# A nanobody against a helix-turn-helix transcriptional regulator

Our target is a helix-turn-helix transcriptional regulator from Sphingomonadaceae.

Target sequence: MAGRARQLIARNVRALREARRMTQEDLAGEAEVDRSYISEIENAHFSVSADLVEKLADVFGVEIYEMFHPDTAENAKHASLG

Starting nanobody, numbered sequentially along the chain: EVQLVESGGGLVQAGESLRLSCAASGSLGIIELMGWYRQPPGKQREGVAAIYKRGLIAYAESVKGRFAISKANAKNTVYLQMNSLRPEDTAVYYCKVTIDYRDYWGQGTQVTVSS

Computed backbone of the complex, before any changes:
Amino acid sequence: MAGRARQLIARNVRALREARRMTQEDLAGEAEVDRSYISEIENAHFSVSADLVEKLADVFGVEIYEMFHPDTAENAKHASLG
Amino acid sequence: EVQLVESGGGLVQAGESLRLSCAASGSLGIIELMGWYRQPPGKQREGVAAIYKRGLIAYAESVKGRFAISKANAKNTVYLQMNSLRPEDTAVYYCKVTIDYRDYWGQGTQVTVSS
């Protein structure tokens, strides 16, 4: 089982991306990584460096701690309905 | 239509090596990822190693320094060299190829490492 941090990052990245109506390709372009790398992060297949987490937080316009927060995904899903 | 042919699994003693291969054929578009994943007994499937289109190579921390992923683009084949095998490497190993936003999975090959 992937560790709690990896699973939280996976869930939060997906929720934040979808809330901003970004495709994985859109996010990959902003983060300067492969789309399939974003896909692997969202499936919690590999660990993610702290530098990349910071870069993703910058792209989403959130604080770094929110990338690890257990409520971020649910909060983002609620906002995406609006 | 995409077909994946996996080979190279088997039963080995701890400390020995195996080489897995996975050849992709059929209607291949742009290959975005070629990688290896494993499912240990009673556990969820996990990433082992992947090569991305832009050249990034990712490894699970537990295999760094022991496993090496490589590919032969002319053959659309990805390899996993597994050195210094340990009993905890025992798993079904799956190759995955991502082509045009679609994931294709091999049927899996058993690797068993006895102590």
């Amino acid at each position: 089982m992937a560790g709690r941090a990896r699973q939280l990052i996976a869930r939060n990245v997906r929720a934040l991306r979808e809330a901003r109506r970004m495709t994985q390709e859109d996010l990959a372009g902003e983060a300067e990584v492969d789309r399939s790398y974003i896909s692997e992060i969202e499936n919690a297949h590999f660990s993610v460096s702290a530098d990349l987490v910071e870069k993703l937080a910058d792209v989403f316009g959130v604080e770094i701690y929110e990338m690890f927060h257990p409520d971020t995904a649910e909060n983002a899903k609620h906002a995406s309905l609006g | 239509e995409v077909q994946l042919v996996e080979s190279g699994g088997g039963l080995v003693q701890a400390g020995e090596s195996l080489r897995l291969s996975c050849a992709a054929s059929g209607s291949l578009g742009i290959i975005e990822l070629m990688g290896w994943y494993r499912q240990p007994p009673g556990k969820q499937r996990e990433g082992v190693a992947a090569i991305y289109k832009r050249g990034l190579i990712a490894y699970a921390e537990s295999v760094k320094g022991r496993f090496a992923i490589s590919k032969a683009n002319a053959k659309n084949t990805v390899y996993l060299q597994m050195n210094s095998l340990r009993p905890e490497d025992t798993a079904v190993y799956y190759c995955k190829v991502t082509i045009d936003y679609r994931d294709y999975w091999g049927q899996g090959t058993q690797v068993t490492v006895s102590s």

Every structure and binding effect here, however plausible, is computed rather than measured.

## L33V+R54G

We begin with the starting nanobody as our reference. Its Leu33, in CDR1, rests on target Ser36 and Glu40. Its Arg54, in CDR2, lies against target Val33 and hydrogen-bonds with target Glu32 and Asp34.

L33V+R54G is probably a far weaker binder. No reliable pose emerges. Valine has less reach and glycine may loosen the loop, but either could be responsible.

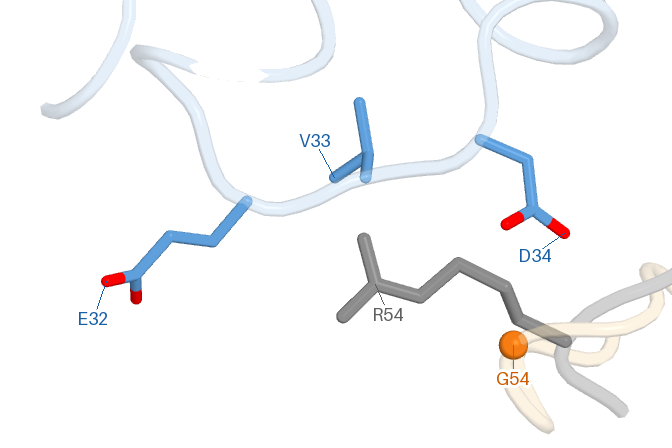
R54G near target Glu32, Val33 and Asp34, with old side chains gray, new ones orange and target residues blue. Dashes in these pictures mark polar contacts in a single prediction; the text follows the consensus of the predictions, so the two can differ.

## Y101K

In CDR3, Tyr101 hydrogen-bonds to target Glu25 and leans on target Arg35.

The prediction for Y101K is a gain of affinity, making this mutant the reference. Lysine lies against both residues and forms a salt bridge with Glu25. That charge pairing likely outweighs the loss of the ring.

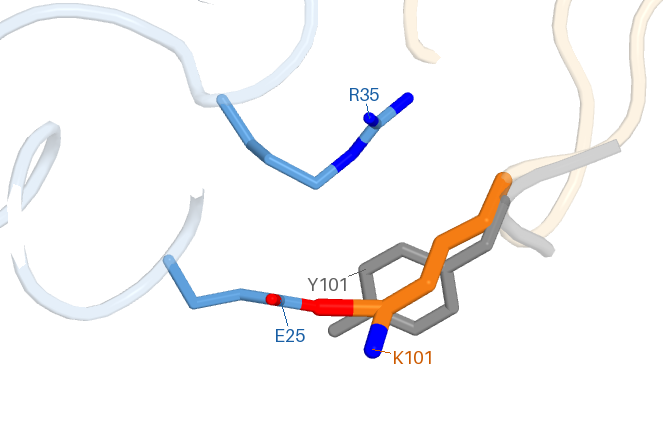
Y101K beside target Glu25 and Arg35.

## L56W+Y59L

In CDR2, Leu56 sits against target Tyr37, while Tyr59 only grazes target Phe46.

Carrying L56W+Y59L, the nanobody is expected to bind worse than the reference. Tryptophan keeps Tyr37 and reaches target Val33, and Leu59 stays peripheral. These contacts do not explain the loss.

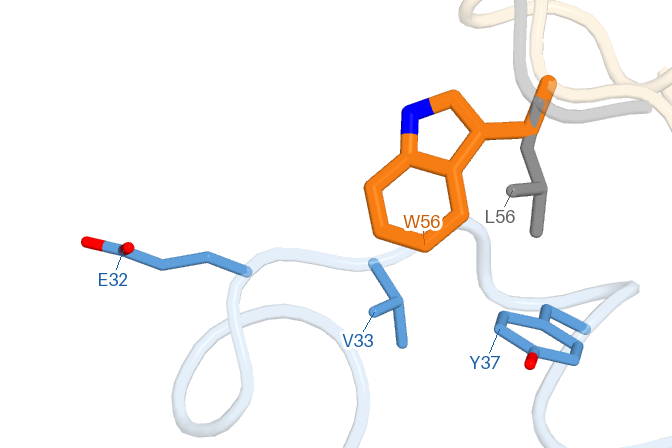
L56W with target Glu32, Val33 and Tyr37.

## R54F

Now we replace only Arg54, the binder's link to target Glu32, Val33 and Asp34.

In silico, affinity declines sharply. Phenylalanine keeps the backbone hydrogen bond and packing with Asp34 but loses the other partners, and binder Lys53 loses its backbone bond to Asp34. A greasy ring probably suits this acidic patch poorly.

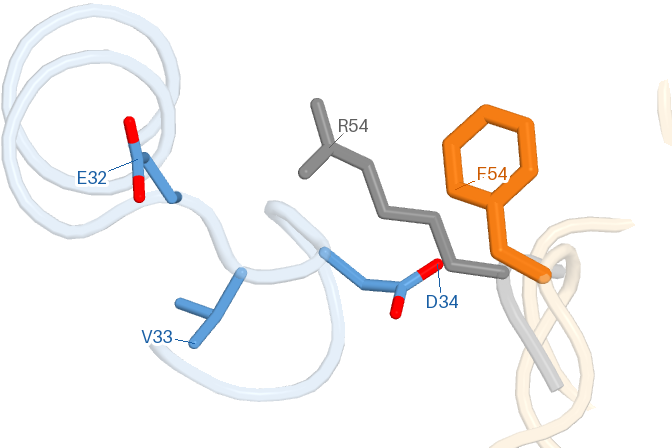
R54F near target Glu32, Val33 and Asp34.

## Y52D

The ring of Tyr52, in CDR2, nestles among target Asp34, Ser36, Tyr37 and Glu40.

Predicted engagement of the target is greatly reduced, and the mutant finds no convincing pose. Aspartate removes a broad packing surface and brings negative charge near Asp34 and Glu40, both plausible penalties.

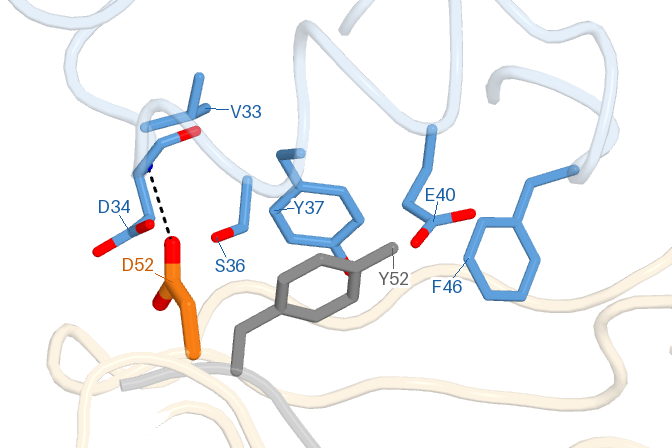
Y52D amid target Asp34, Ser36, Tyr37 and Glu40.

## R54S+T98I

We return to Arg54, lying along target residues 32 to 34, and also replace Thr98 in CDR3, which just brushes target Arg35.

This mutant is predicted to bind more strongly, and it becomes the reference. Ser54 bonds to Asp34 through both backbone and side chain, while Ile98 skims target Arg35, Ser36 and Glu40. The hydroxyl plausibly suits the carboxylate, though we cannot divide the credit. Binder Lys53 again loses its backbone bond, so that bond seems dispensable.

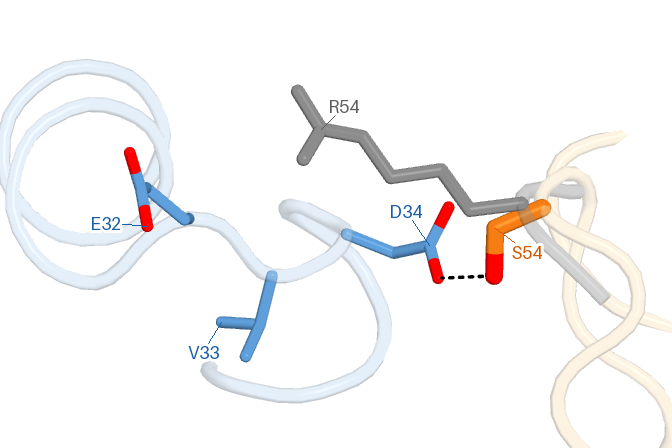
R54S near target Glu32, Val33 and Asp34.

## E32L+A50Y

The binder's own Glu32, in CDR1, forms a salt bridge with target Arg35 and a backbone hydrogen bond to target Ser36. Ala50, in CDR2, rests against target Phe46.

Versus the reference, E32L+A50Y is probably much weaker. Its pose is too uncertain to read. Leucine cannot make the salt bridge, and tyrosine may crowd Phe46; either might suffice.

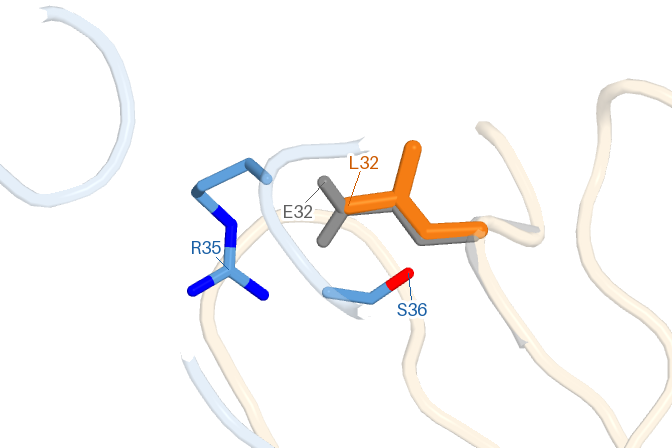
E32L near target Arg35 and Ser36, with the mutant laid onto the earlier design's pose.

## A50G+L56M

Here we replace Ala50, touching target Phe46, and Leu56, touching target Tyr37.

The predicted outcome is a loss of affinity. Methionine still meets Tyr37, but glycine hardly reaches Phe46. The missing methyl group is a likely cause, although the more flexible methionine may contribute.

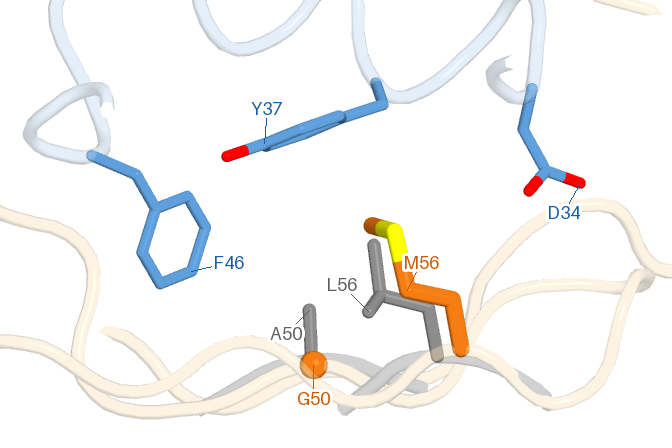
A50G+L56M with target Tyr37 and Phe46.

## Y52F+A58L

Tyr52 packs among target Asp34, Ser36, Tyr37 and Glu40, and Ala58, also in CDR2, contacts target Phe46.

With Y52F+A58L, the nanobody is expected to bind better, and we carry both replacements into the reference. Phe52 keeps the same neighbors without the hydroxyl. Leu58 spans target Tyr37 and Phe46, and framework Trp105 now meets target His45. Fuller coverage of these rings may explain the gain, but neither replacement is tested alone.

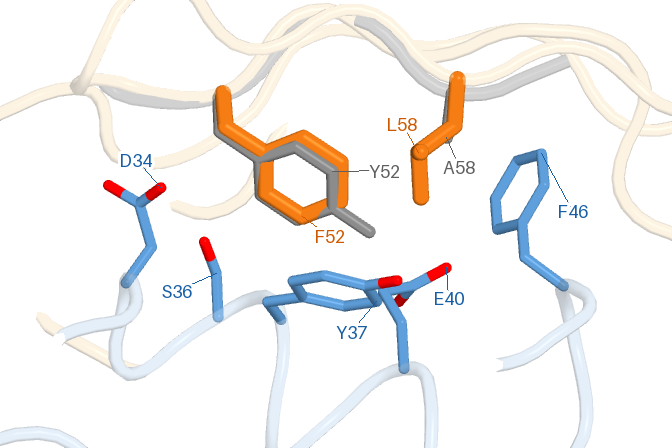
Y52F+A58L with target Asp34, Ser36, Tyr37, Glu40 and Phe46.

## L33N+I98M

Binder Leu33 packs against target Ser36 and Glu40, and Ile98 lightly touches those and target Arg35.

In the model, affinity falls below the reference. Asn33 trades packing for a hydrogen bond to Glu40, while Met98 settles on Ser36. The new bond may not repay the lost nonpolar contact, though losing isoleucine could also matter.

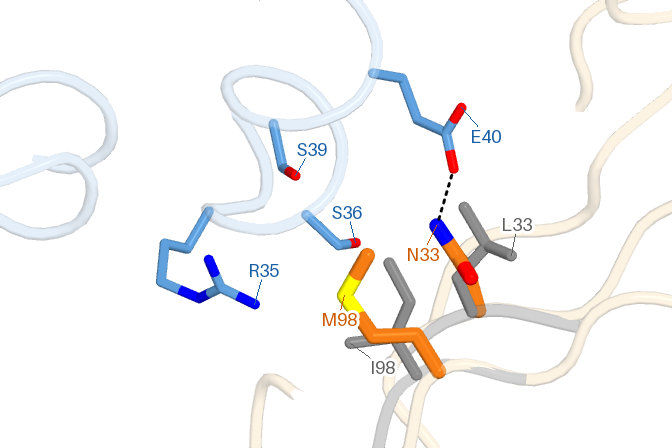
L33N+I98M near target Arg35, Ser36 and Glu40.

## I98L

Next, Ile98, at the fringe of target Arg35, Ser36 and Glu40, becomes its isomer.

Computed binding to the target is reduced. Leucine still grazes Arg35 and Ser36 but misses Glu40, and binder Trp105 leaves target His45. Isoleucine's branching close to the backbone may help position CDR3 and the strand that follows.

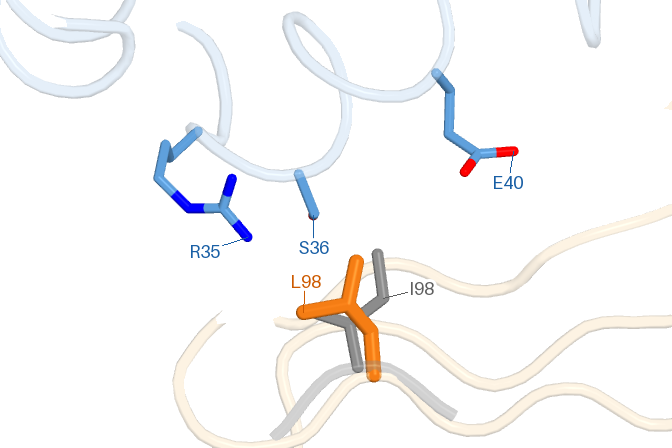
I98L near target Arg35, Ser36 and Glu40.

## I98L+K101H

We replace the lightly touching Ile98 together with Lys101, which bridges to target Glu25 and lies along target Arg35.

This mutant is predicted to bind less strongly than the reference. Leu98 packs against target Ser36, and binder Trp105 again leaves target His45. His101 hydrogen-bonds to Arg35 but gives up Glu25. Losing the salt bridge may hurt, yet I98L alone already lowers predicted affinity.

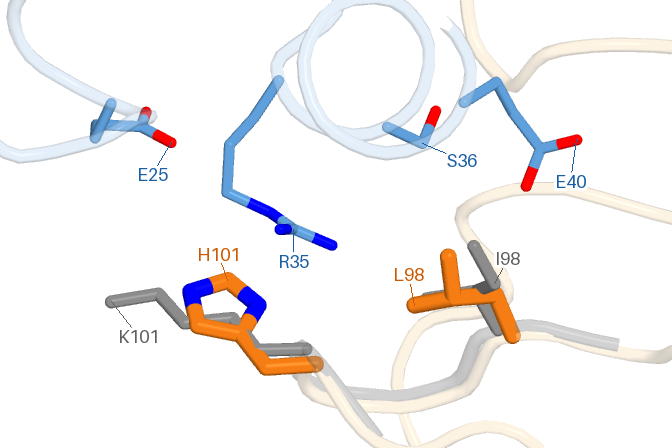
I98L+K101H with target Glu25, Arg35, Ser36 and Glu40.

## K96P+K101R

Both of these CDR3 lysines form salt bridges, Lys96 with target Glu40 and Lys101 with target Glu25.

K96P+K101R is probably a far weaker binder. Proline makes no lasting target contact, and binder Trp105 slips off target His45. Arg101 retains the Glu25 bridge but puts its charge close to target Arg35. The lost bridge, a distorted backbone and repulsion could all contribute.

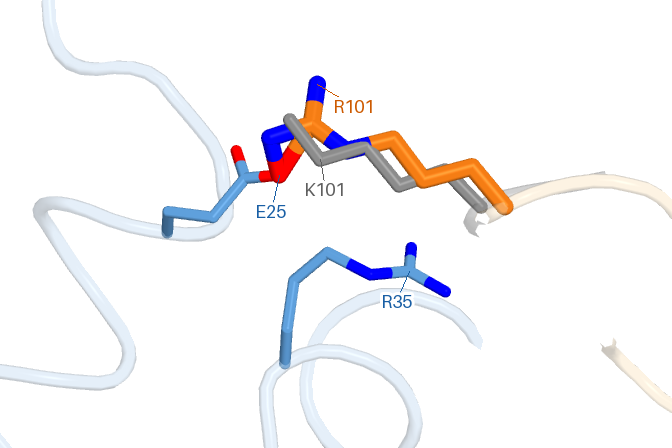
K101R beside target Glu25 and Arg35.

## K53L

In the reference, CDR2's Lys53 makes only glancing contact with target Asp34.

We get essentially no change in predicted affinity, and the reference keeps its lysine. Leucine is just as marginal a contact, suggesting that this side chain contributes little.

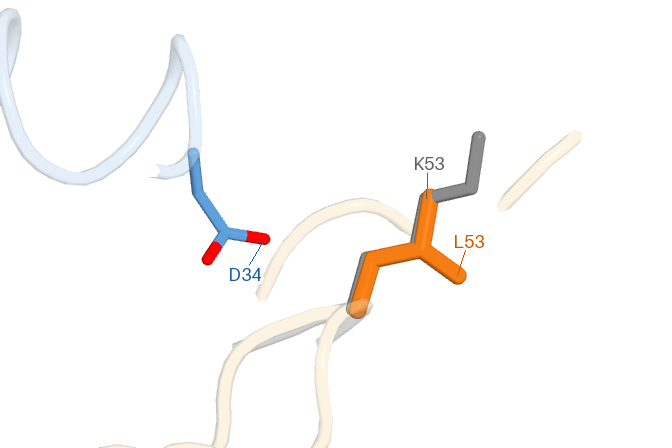
K53L near target Asp34.

## A50D

This time Ala50, whose methyl group meets target Phe46, is replaced alone.

Carrying A50D, the nanobody is expected to bind far worse. No dependable pose is found. Burying a carboxylate against an aromatic ring, near target Glu40, is probably costly.

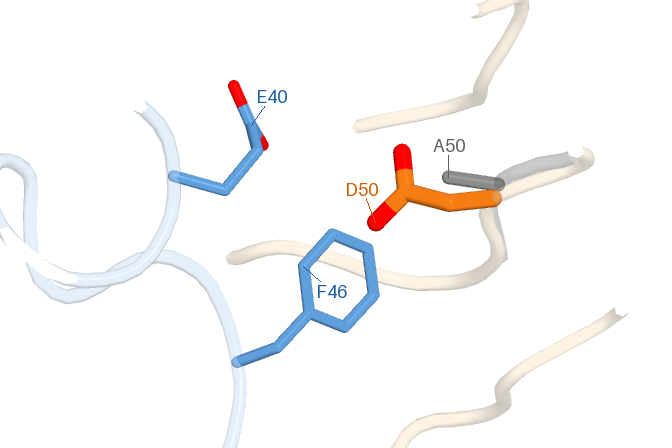
A50D near target Glu40 and Phe46, with the mutant laid onto the earlier design's pose.

## F52W+L58Y

Binder Phe52 contacts target Asp34, Ser36, Tyr37 and Glu40, while Leu58 covers target Tyr37 and Phe46.

In silico, affinity drops steeply. Trp52 hydrogen-bonds to Ser36 and reaches Phe46 but leaves Glu40. Tyr58 bonds to the backbone of target Ser47 but leaves Tyr37. Meanwhile, binder Glu32 loses its bond to Ser36, Leu33 loses its packing, and binder Asp103 approaches the like-charged Glu40. The larger rings seem to shift the whole interface.

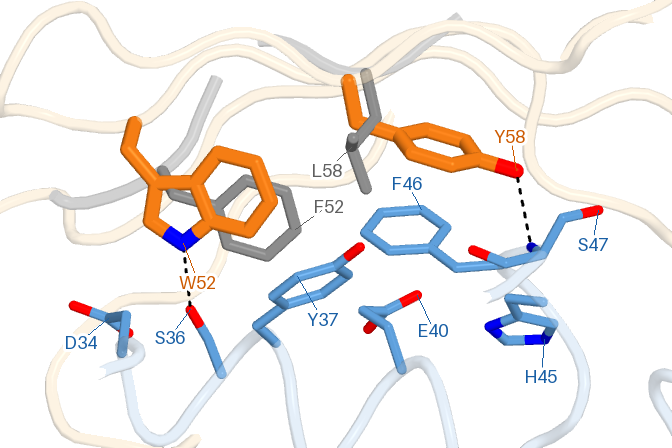
F52W+L58Y with target Ser36, Tyr37, Glu40, Phe46 and Ser47.

## What this target wants

The best design combines Y52F+R54S+A58L+T98I+Y101K. It has a confidently modelled interface and is predicted to bind far better than the start.

Final sequence: EVQLVESGGGLVQAGESLRLSCAASGSLGIIELMGWYRQPPGKQREGVAAIFKSGLILYAESVKGRFAISKANAKNTVYLQMNSLRPEDTAVYYCKVIIDKRDYWGQGTQVTVSS

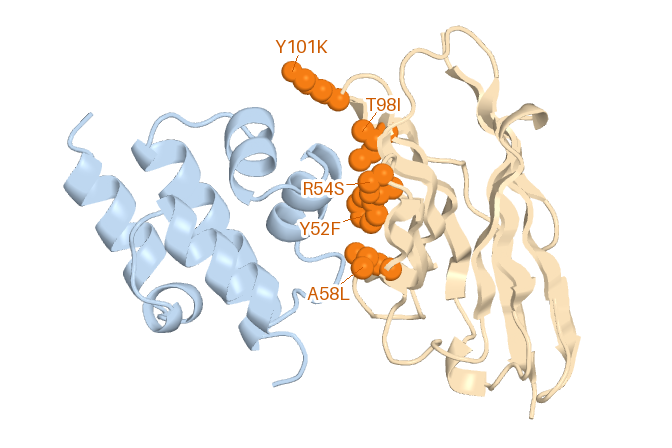
The final complex, with the target pale blue, the binder pale orange and side chains that differ from the start as orange spheres.

The predictions favor complementary charges: binder Glu32 facing target Arg35, Lys96 facing target Glu40, and Lys101 facing target Glu25. Of these, only Lys101 is supported by a replacement made alone. Binder Ser54 offers a small hydrogen-bond donor to target Asp34.

They also favor closely fitted nonpolar side chains. Binder Phe52 and Leu33 cover the target helix around Ser36 and Glu40, with Ile98 at the edge. Binder Ala50, Leu56 and Leu58 cover target Tyr37 and Phe46. The framework helps too: its Tyr37 hydrogen-bonds to target Glu40, while its Gly47 backbone and Trp105 engage target His45.

Binder position 53 appears tolerant. The predictions argue against aspartate at 50 or 52, phenylalanine at 54, leucine at 98, and larger rings at 52 and 58 together, even when those rings bring new hydrogen bonds.